Engineer: The target is the KEOPS complex subunit Pcc1 from Halobacteriales: MSRPHAATLVFDYADSTAARLVAASVEQELDDIEGDRTHATLTRSEASIEVRVTADDLTALRAGMNTWFSLVEVAESVAEV

The starting nanobody, numbered sequentially along its chain, is: QVQLVETGGGLVQTGGSLRLSCKASGRSISRYNMGWFRQAPGKERDFVAKIRAFDGSTTYADSVKGRFTISRDNASNMVYLLMNNLKPEDTAVYYCAAVRGRLLDDPDDKTGYYWGQGTQVTVSS

A model of the two together, with the target as the first chain:
Amino acid sequence: MSRPHAATLVFDYADSTAARLVAASVEQELDDIEGDRTHATLTRSEASIEVRVTADDLTALRAGMNTWFSLVEVAESVAEV
Amino acid sequence: QVQLVETGGGLVQTGGSLRLSCKASGRSISRYNMGWFRQAPGKERDFVAKIRAFDGSTTYADSVKGRFTISRDNASNMVYLLMNNLKPEDTAVYYCAAVRGRLLDDPDDKTGYYWGQGTQVTVSS
């Protein structure tokens, strides 16, 4: 489903091992947090992860972005990175 | 969850120097991209400088490049802005900012940012 509003959040880490651990934790949550109004995809490159959020409207986009900031923060805590 | 408090502002003569400090609490800033923004009366809050987590790379607004230096001390949870050769146009309220990631689509978008309350810098002629 194509959505007209999008943002790409990039999270950088000290090394690729840290990025890999966080990405693995986030991927477990991806399908569980998608809703009717938002969709997200995860990409990892070297020491970074990208989360691309798309949404039906700007309110949903902002909420989705804040949710992903929070989830990545939790994933980092769990991964101890 | 991150709280930021700026200090070090004040009145300074043209050509003078100031060093702003930003103390973070609530969380370690080691994974945060940190930055400084400023807002002159009647203007939007403008980017000044940022320093990335991990690789420590810095970016400066053209108007301050060569005069300002951002640095961080993760052990003390502090961020600094050394401002040299100050000019009247540098007069503004300076805000410390923290964000866990960065946005590629609009680098001026401030969604997800934590902000301090600001510190006034006034540069007199």

Analyst: All structures and effects on binding here are a prediction model's estimates, not measurements.

Engineer: What does R31D/Y32F/L104N do to the nanobody's CDR1 and CDR3 loops?

Analyst: The starting design has no reliable placement on the target, so the old residues have no contacts to cite. The variant is less likely to bind, by the model, and also lacks a dependable pose.

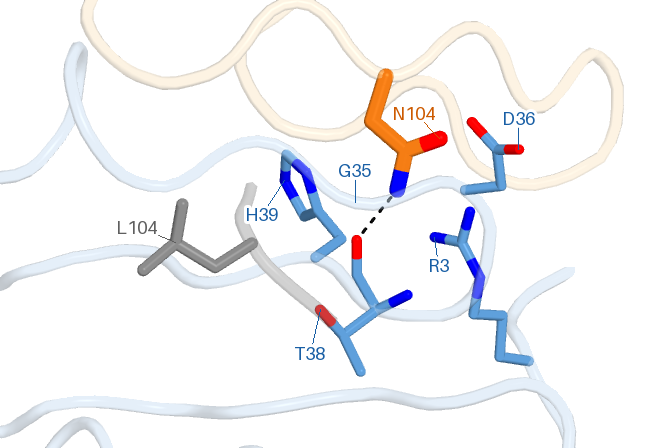
L104N, with the old binder laid onto the new pose, shows the old side chain in gray, the new in orange, and target Arg3, Asp36 and His39 in blue. The close-ups each come from a single predicted structure, whose polar contacts are dashed; the discussion ignores those that don't recur across predictions.

Engineer: What about Y32L/R102D/T111S, which reverses a charge in CDR3?

Analyst: It is predicted to be damaging. Neither design docks convincingly, so contacts cannot say why.

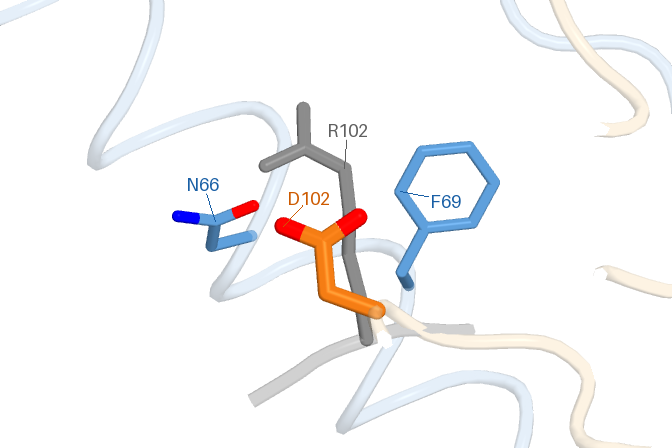
R102D is overlaid on the new pose beside target Asn66 and Phe69.

Engineer: And R27H/G112K/Y114N, shifting positive charge from CDR1 to CDR3?

Analyst: By the model, binding is less likely, and the placement remains uncertain.

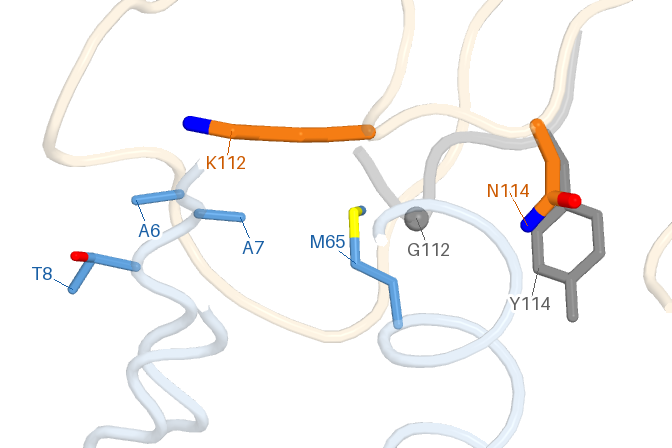
G112K/Y114N is overlaid on the new pose near target Ala7, Thr8 and Met65.

Engineer: Y32K/R100T moves a positive charge the other way. How does it fare?

Analyst: It is predicted to be tolerated, about level with the start and still without a clear pose. The start remains the incumbent.

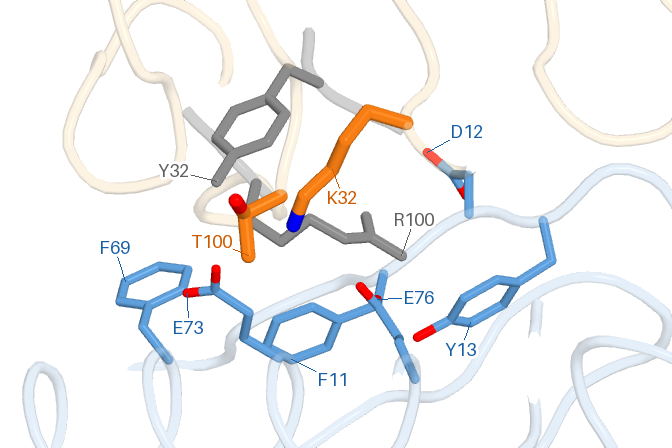
Y32K/R100T appears with target Asp12, Phe69, Glu73 and Glu76.

Engineer: What happens with R102D/L104I/D105Q, all in CDR3?

Analyst: The set is predicted to be damaging, with no trustworthy interface. Both rounds containing R102D fare poorly, which may mean the arginine is useful, though neither isolates it.

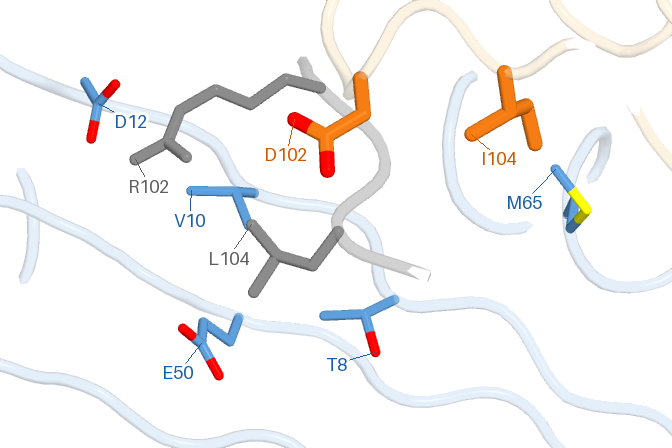
R102D/L104I is shown near target Thr8, Val10 and Asp12.

Engineer: How about R31E/G101V/L104M/G112A, replacing two flexible glycines along the way?

Analyst: This variant is less likely to bind than the start, by the model, and offers no settled contacts to explain it.

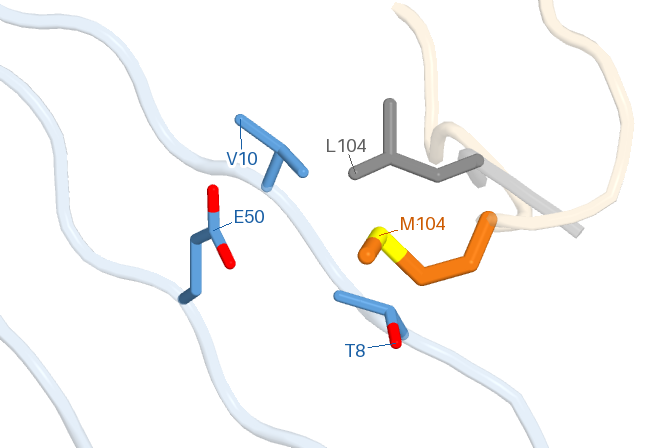
L104M sits beside target Thr8, Val10 and Glu50.

Engineer: R31K/L103I/D105E keeps each side chain's chemical class. What follows?

Analyst: The old residues have no assignable partners. The variant is far more likely to bind, by the model, and becomes the incumbent. A defined pose emerges, with Lys31 resting on target Val81 and hydrogen-bonding to its backbone, and Ile103 against target Met65 and Phe69. Glu105 lies along target Ala7 and Thr8, hydrogen-bonds to that threonine's backbone and side chain, and forms a salt bridge with target Arg52. Glutamate's extra reach may enable those bonds, but the three changes share the credit.

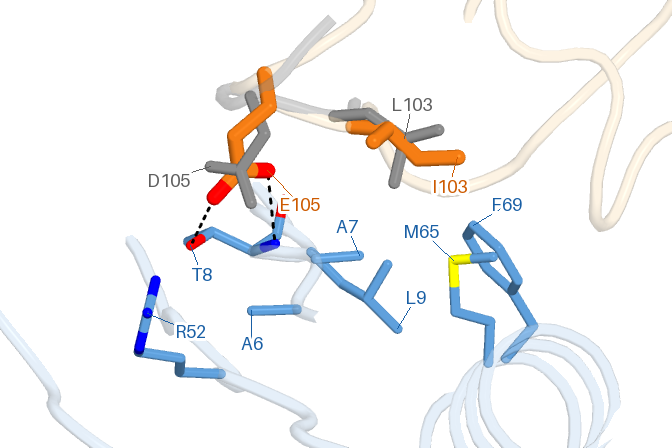
L103I/D105E is shown with target Ala7, Thr8, Arg52, Met65 and Phe69.

Engineer: What does R100Y/R102K do to this incumbent?

Analyst: In CDR3, Arg100 contacts target Phe11 and Glu73, bonds to the Asp12 backbone and pairs with Glu76. Arg102 lies on target Val10, bonding backbone to backbone, and pairs with Asp12. Replacing both is predicted to be severely damaging, and the defined pose disappears. Tyrosine lacks the charge and lysine lacks arginine's broad hydrogen-bonding tip, so either may suit this acidic patch poorly.

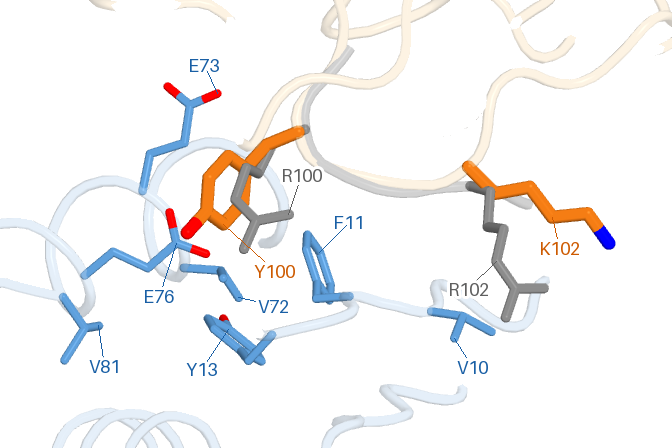
R100Y/R102K is overlaid on the earlier pose near target Val10, Phe11 and Glu76.

Engineer: And K31R/I103L/K110F, which restores two starting residues?

Analyst: Lys31 holds target Val81, Ile103 meets target Met65 and Phe69, and the nanobody's Lys110 has no lasting partner. Binding becomes far less likely, by the model, with no reliable pose. The reversions might weaken those contacts in this setting, but their effect cannot be separated from that of K110F.

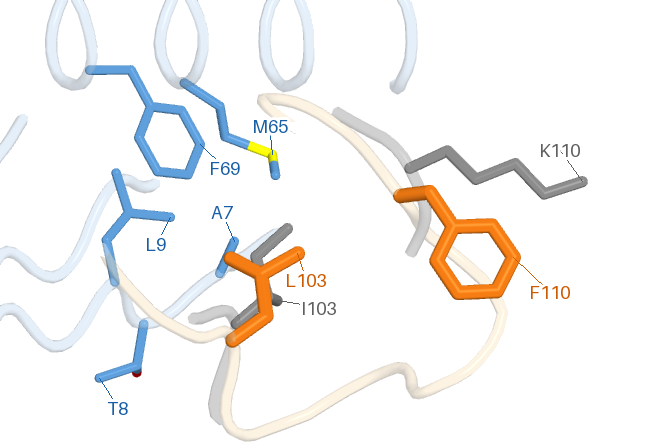
I103L/K110F appears with target Leu9, Met65 and Phe69.

Engineer: What about R52I/V99I/G101L/G112D?

Analyst: The nanobody's own Arg52, in CDR2, pairs with target Asp12, and Val99 touches target Phe69. Gly101 grazes target Val10, Phe11 and Phe69, while the Gly112 backbone bonds to target Asn66. The combination is predicted to be highly damaging, leaving the placement unresolved. Removing a positive charge and adding a negative one may be costly against an acidic surface.

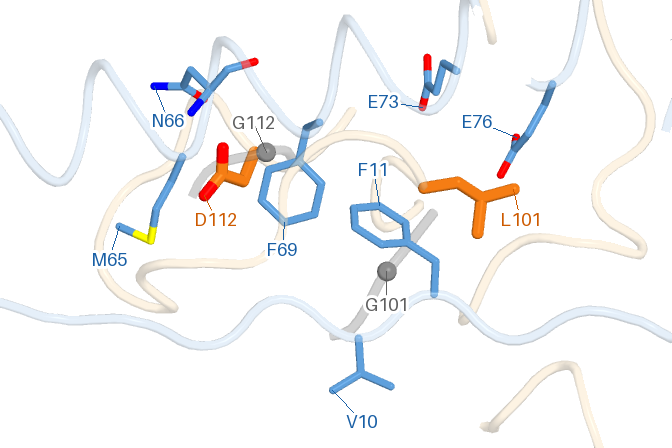
G101L/G112D is overlaid on the earlier pose near target Phe11, Asn66 and Phe69.

Engineer: Y32G/F54L/R102H alters all three loops. How does it compare?

Analyst: Tyr32 brushes target Glu73, Phe54 covers target Asp12, Tyr13 and Ala14, and Arg102 engages target Val10 and Asp12. The variant is less likely to bind, by the model. Gly32 has no stable contact, Leu54 reaches only target Ala14, and His102 keeps the backbone bond to target Val10. Target Asp12 loses its salt bridges to nanobody positions 52 and 102, a plausible cause alongside the reduced packing.

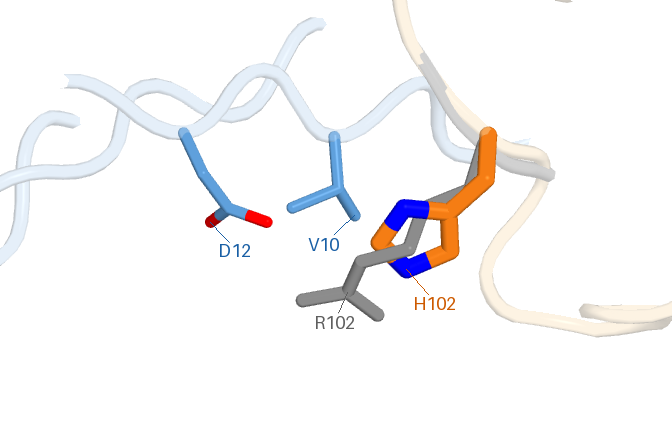
R102H is shown beside target Val10 and Asp12.

Engineer: What comes of K31R/G101F/I103L/G112Y?

Analyst: Lys31 holds target Val81, Gly101 skims the surface around target Phe11, Ile103 meets target Met65 and Phe69, and Gly112 bonds to target Asn66. This set is predicted to be advantageous and gives the new incumbent. Phe101 nestles against target Leu9, Phe11, Met65 and Phe69, probably filling hydrophobic space between strand and helix that glycine leaves empty. Arg31 keeps target Val81 and adds Tyr13, Leu103 makes only light contact, and Tyr112 has no steady partner.

Nearby, the nanobody's Tyr113 and Tyr114 gain contacts with target Phe69, although its Arg52 and Glu105 lose their salt bridges. Phe101 is the most suggestive change, but it is not isolated. K31R/I103L evidently can be accommodated in this company.

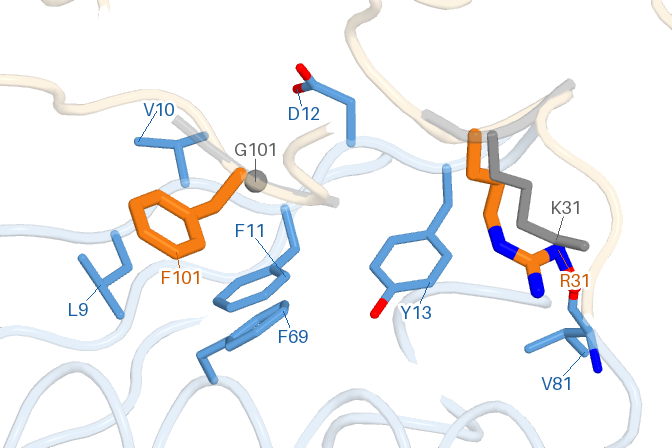
K31R/G101F appears with target Leu9, Phe11, Tyr13, Phe69 and Val81.

Engineer: And F54A/R100K/F101Y/R102H?

Analyst: Phe54 covers target Asp12 through Ala14, and Phe101 occupies the hydrophobic patch. Arg100 spans target Phe11, the Asp12 backbone and the helix bearing Glu76, while Arg102 engages target Val10 and Asp12. By the model, the changes make binding less likely. Tyr101 keeps the same packing, and Lys100 pairs with target Glu73 and Glu76 but gives up Phe11 and the backbone bond. Ala54 loses contact and His102 lacks the salt bridge, so a looser hold around target Asp12 seems the likeliest reason.

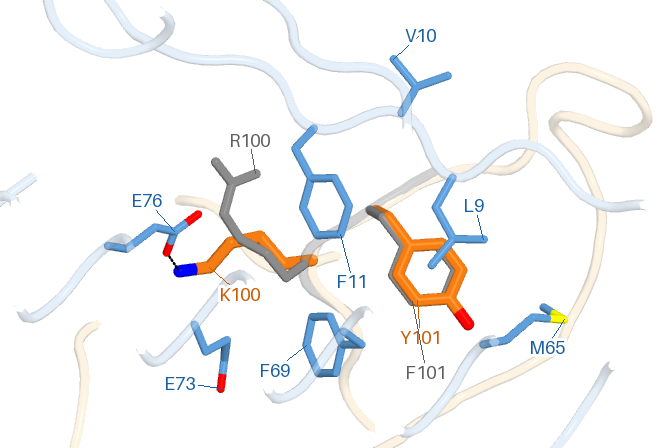
R100K/F101Y is shown with target Phe11, Phe69, Glu73 and Glu76.

Engineer: How does Y32R/F101L/L104S fare?

Analyst: Tyr32 hydrogen-bonds to target Glu73, and Phe101 sits among target Leu9, Phe11, Met65 and Phe69. Leu104 lies over target Thr8 and Val10, bonding backbone to backbone with the threonine. The set is predicted to be strongly damaging, and no dependable pose remains. Smaller side chains at 101 and 104 may remove too much packing along the target strand.

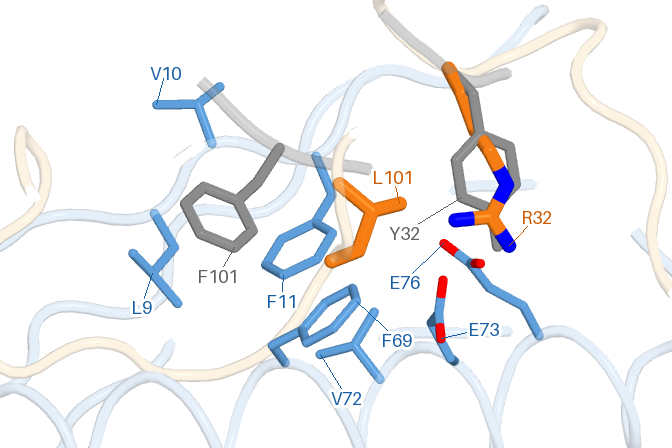
Y32R/F101L is overlaid on the earlier pose near target Leu9, Phe11, Phe69 and Glu73.

Engineer: What about R31I/F54N/Y114R?

Analyst: Arg31 contacts target Tyr13 and Val81, Phe54 covers target Asp12 through Ala14, and Tyr114 touches target Phe69 and bonds to Glu73. The result is less likely to bind, by the model. Ile31 and Asn54 make only glancing contacts, and Arg114 makes none that lasts. Losing aromatic packing and hydrogen bonds together probably outweighs the packing gained elsewhere on target Leu9 and Met65.

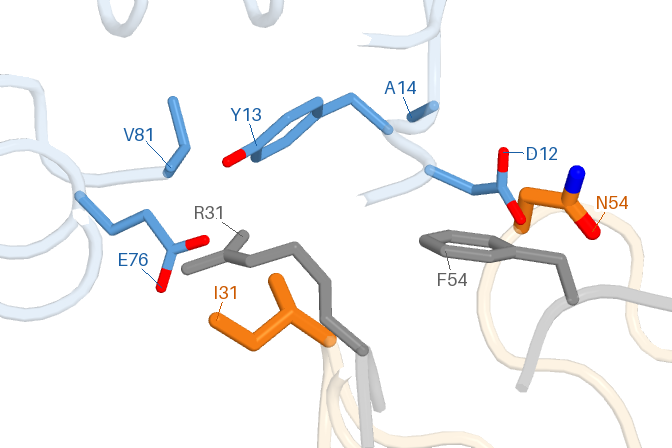
R31I/F54N appears beside target Asp12, Tyr13, Ala14 and Val81.

Engineer: What does K110F/Y113G do in CDR3?

Analyst: Lys110 has no persistent contact, whereas Tyr113 bonds to target Asn66 and leans on Phe69. The pair is predicted to be advantageous, and this variant becomes the incumbent. Neither new residue steadily touches the target. Tyr112 now reaches target Met65, but several contacts vanish, including the bond from Tyr32 to target Glu73. Glycine might let the loop settle differently, though the contacts do not really explain the gain.

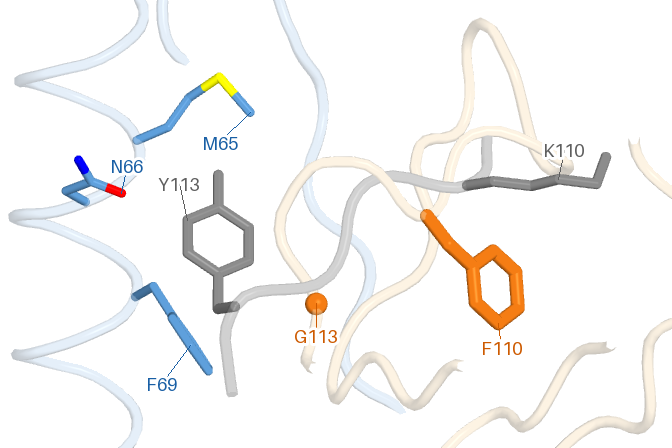
K110F/Y113G is shown with target Met65, Asn66 and Phe69.

Engineer: And R31V/R100L/F101Y/L104E?

Analyst: Both arginines pair with target Glu76 and bond to the target's backbone. Phe101 meets target Leu9, Phe11 and Phe69, and Leu104 covers target Thr8 and Val10. Binding is far less likely, by the model, and the placement becomes uncertain. Tyr101 preserves packing in an earlier round, so suspicion falls more on the lost arginines and the acid replacing leucine.

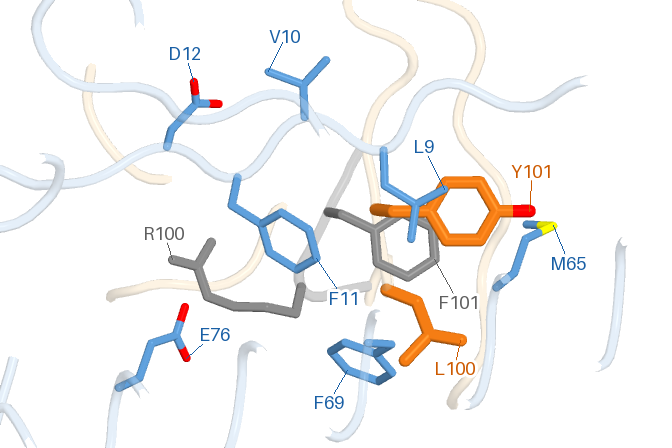
R100L/F101Y is overlaid on the earlier pose near target Phe11, Asp12, Phe69 and Glu76.

Engineer: Which design comes out best overall?

Analyst: The incumbent, which differs from the start by G101F/D105E/K110F/G112Y/Y113G and is far more likely to bind, by the model. Its sequence is: QVQLVETGGGLVQTGGSLRLSCKASGRSISRYNMGWFRQAPGKERDFVAKIRAFDGSTTYADSVKGRFTISRDNASNMVYLLMNNLKPEDTAVYYCAAVRFRLLEDPDDFTYGYWGQGTQVTVSS

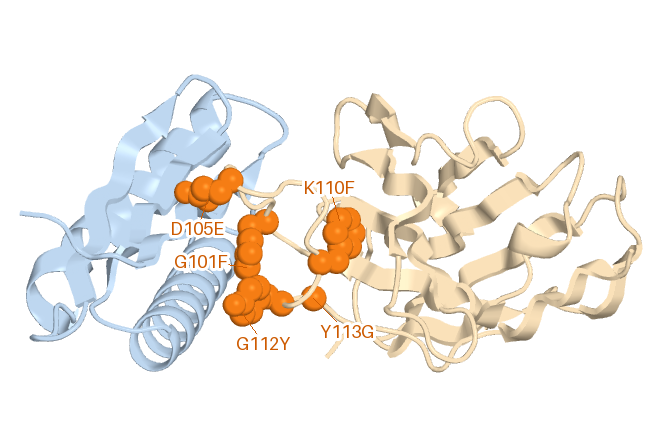
The whole complex shows the target in pale blue and the nanobody in pale orange, with side chains that differ from the start as orange spheres.

Engineer: What does this target want from a binder?

Analyst: The predictions favor a CDR3 that runs along the target strand, with backbone bonds from Arg102 to target Val10 and from Leu104 to target Thr8. A hydrophobic side chain at 104 covers that strand, and glutamate at 105 adds hydrogen bonds. Aromatic rings suit position 101, against target Leu9, Phe11 and Phe69, and position 54, over target Asp12 through Ala14, while Tyr112 covers target Met65. Arginines answer the acidic residues: 27 pairs with target Glu73, 31 and 100 with target Glu76, and 102 with target Asp12.

The predictions disfavor sets that strip those arginines, shrink the nanobody's Phe54 or Phe101, or make its position 104 polar. Since every round combines changes, these preferences for individual positions remain inferences.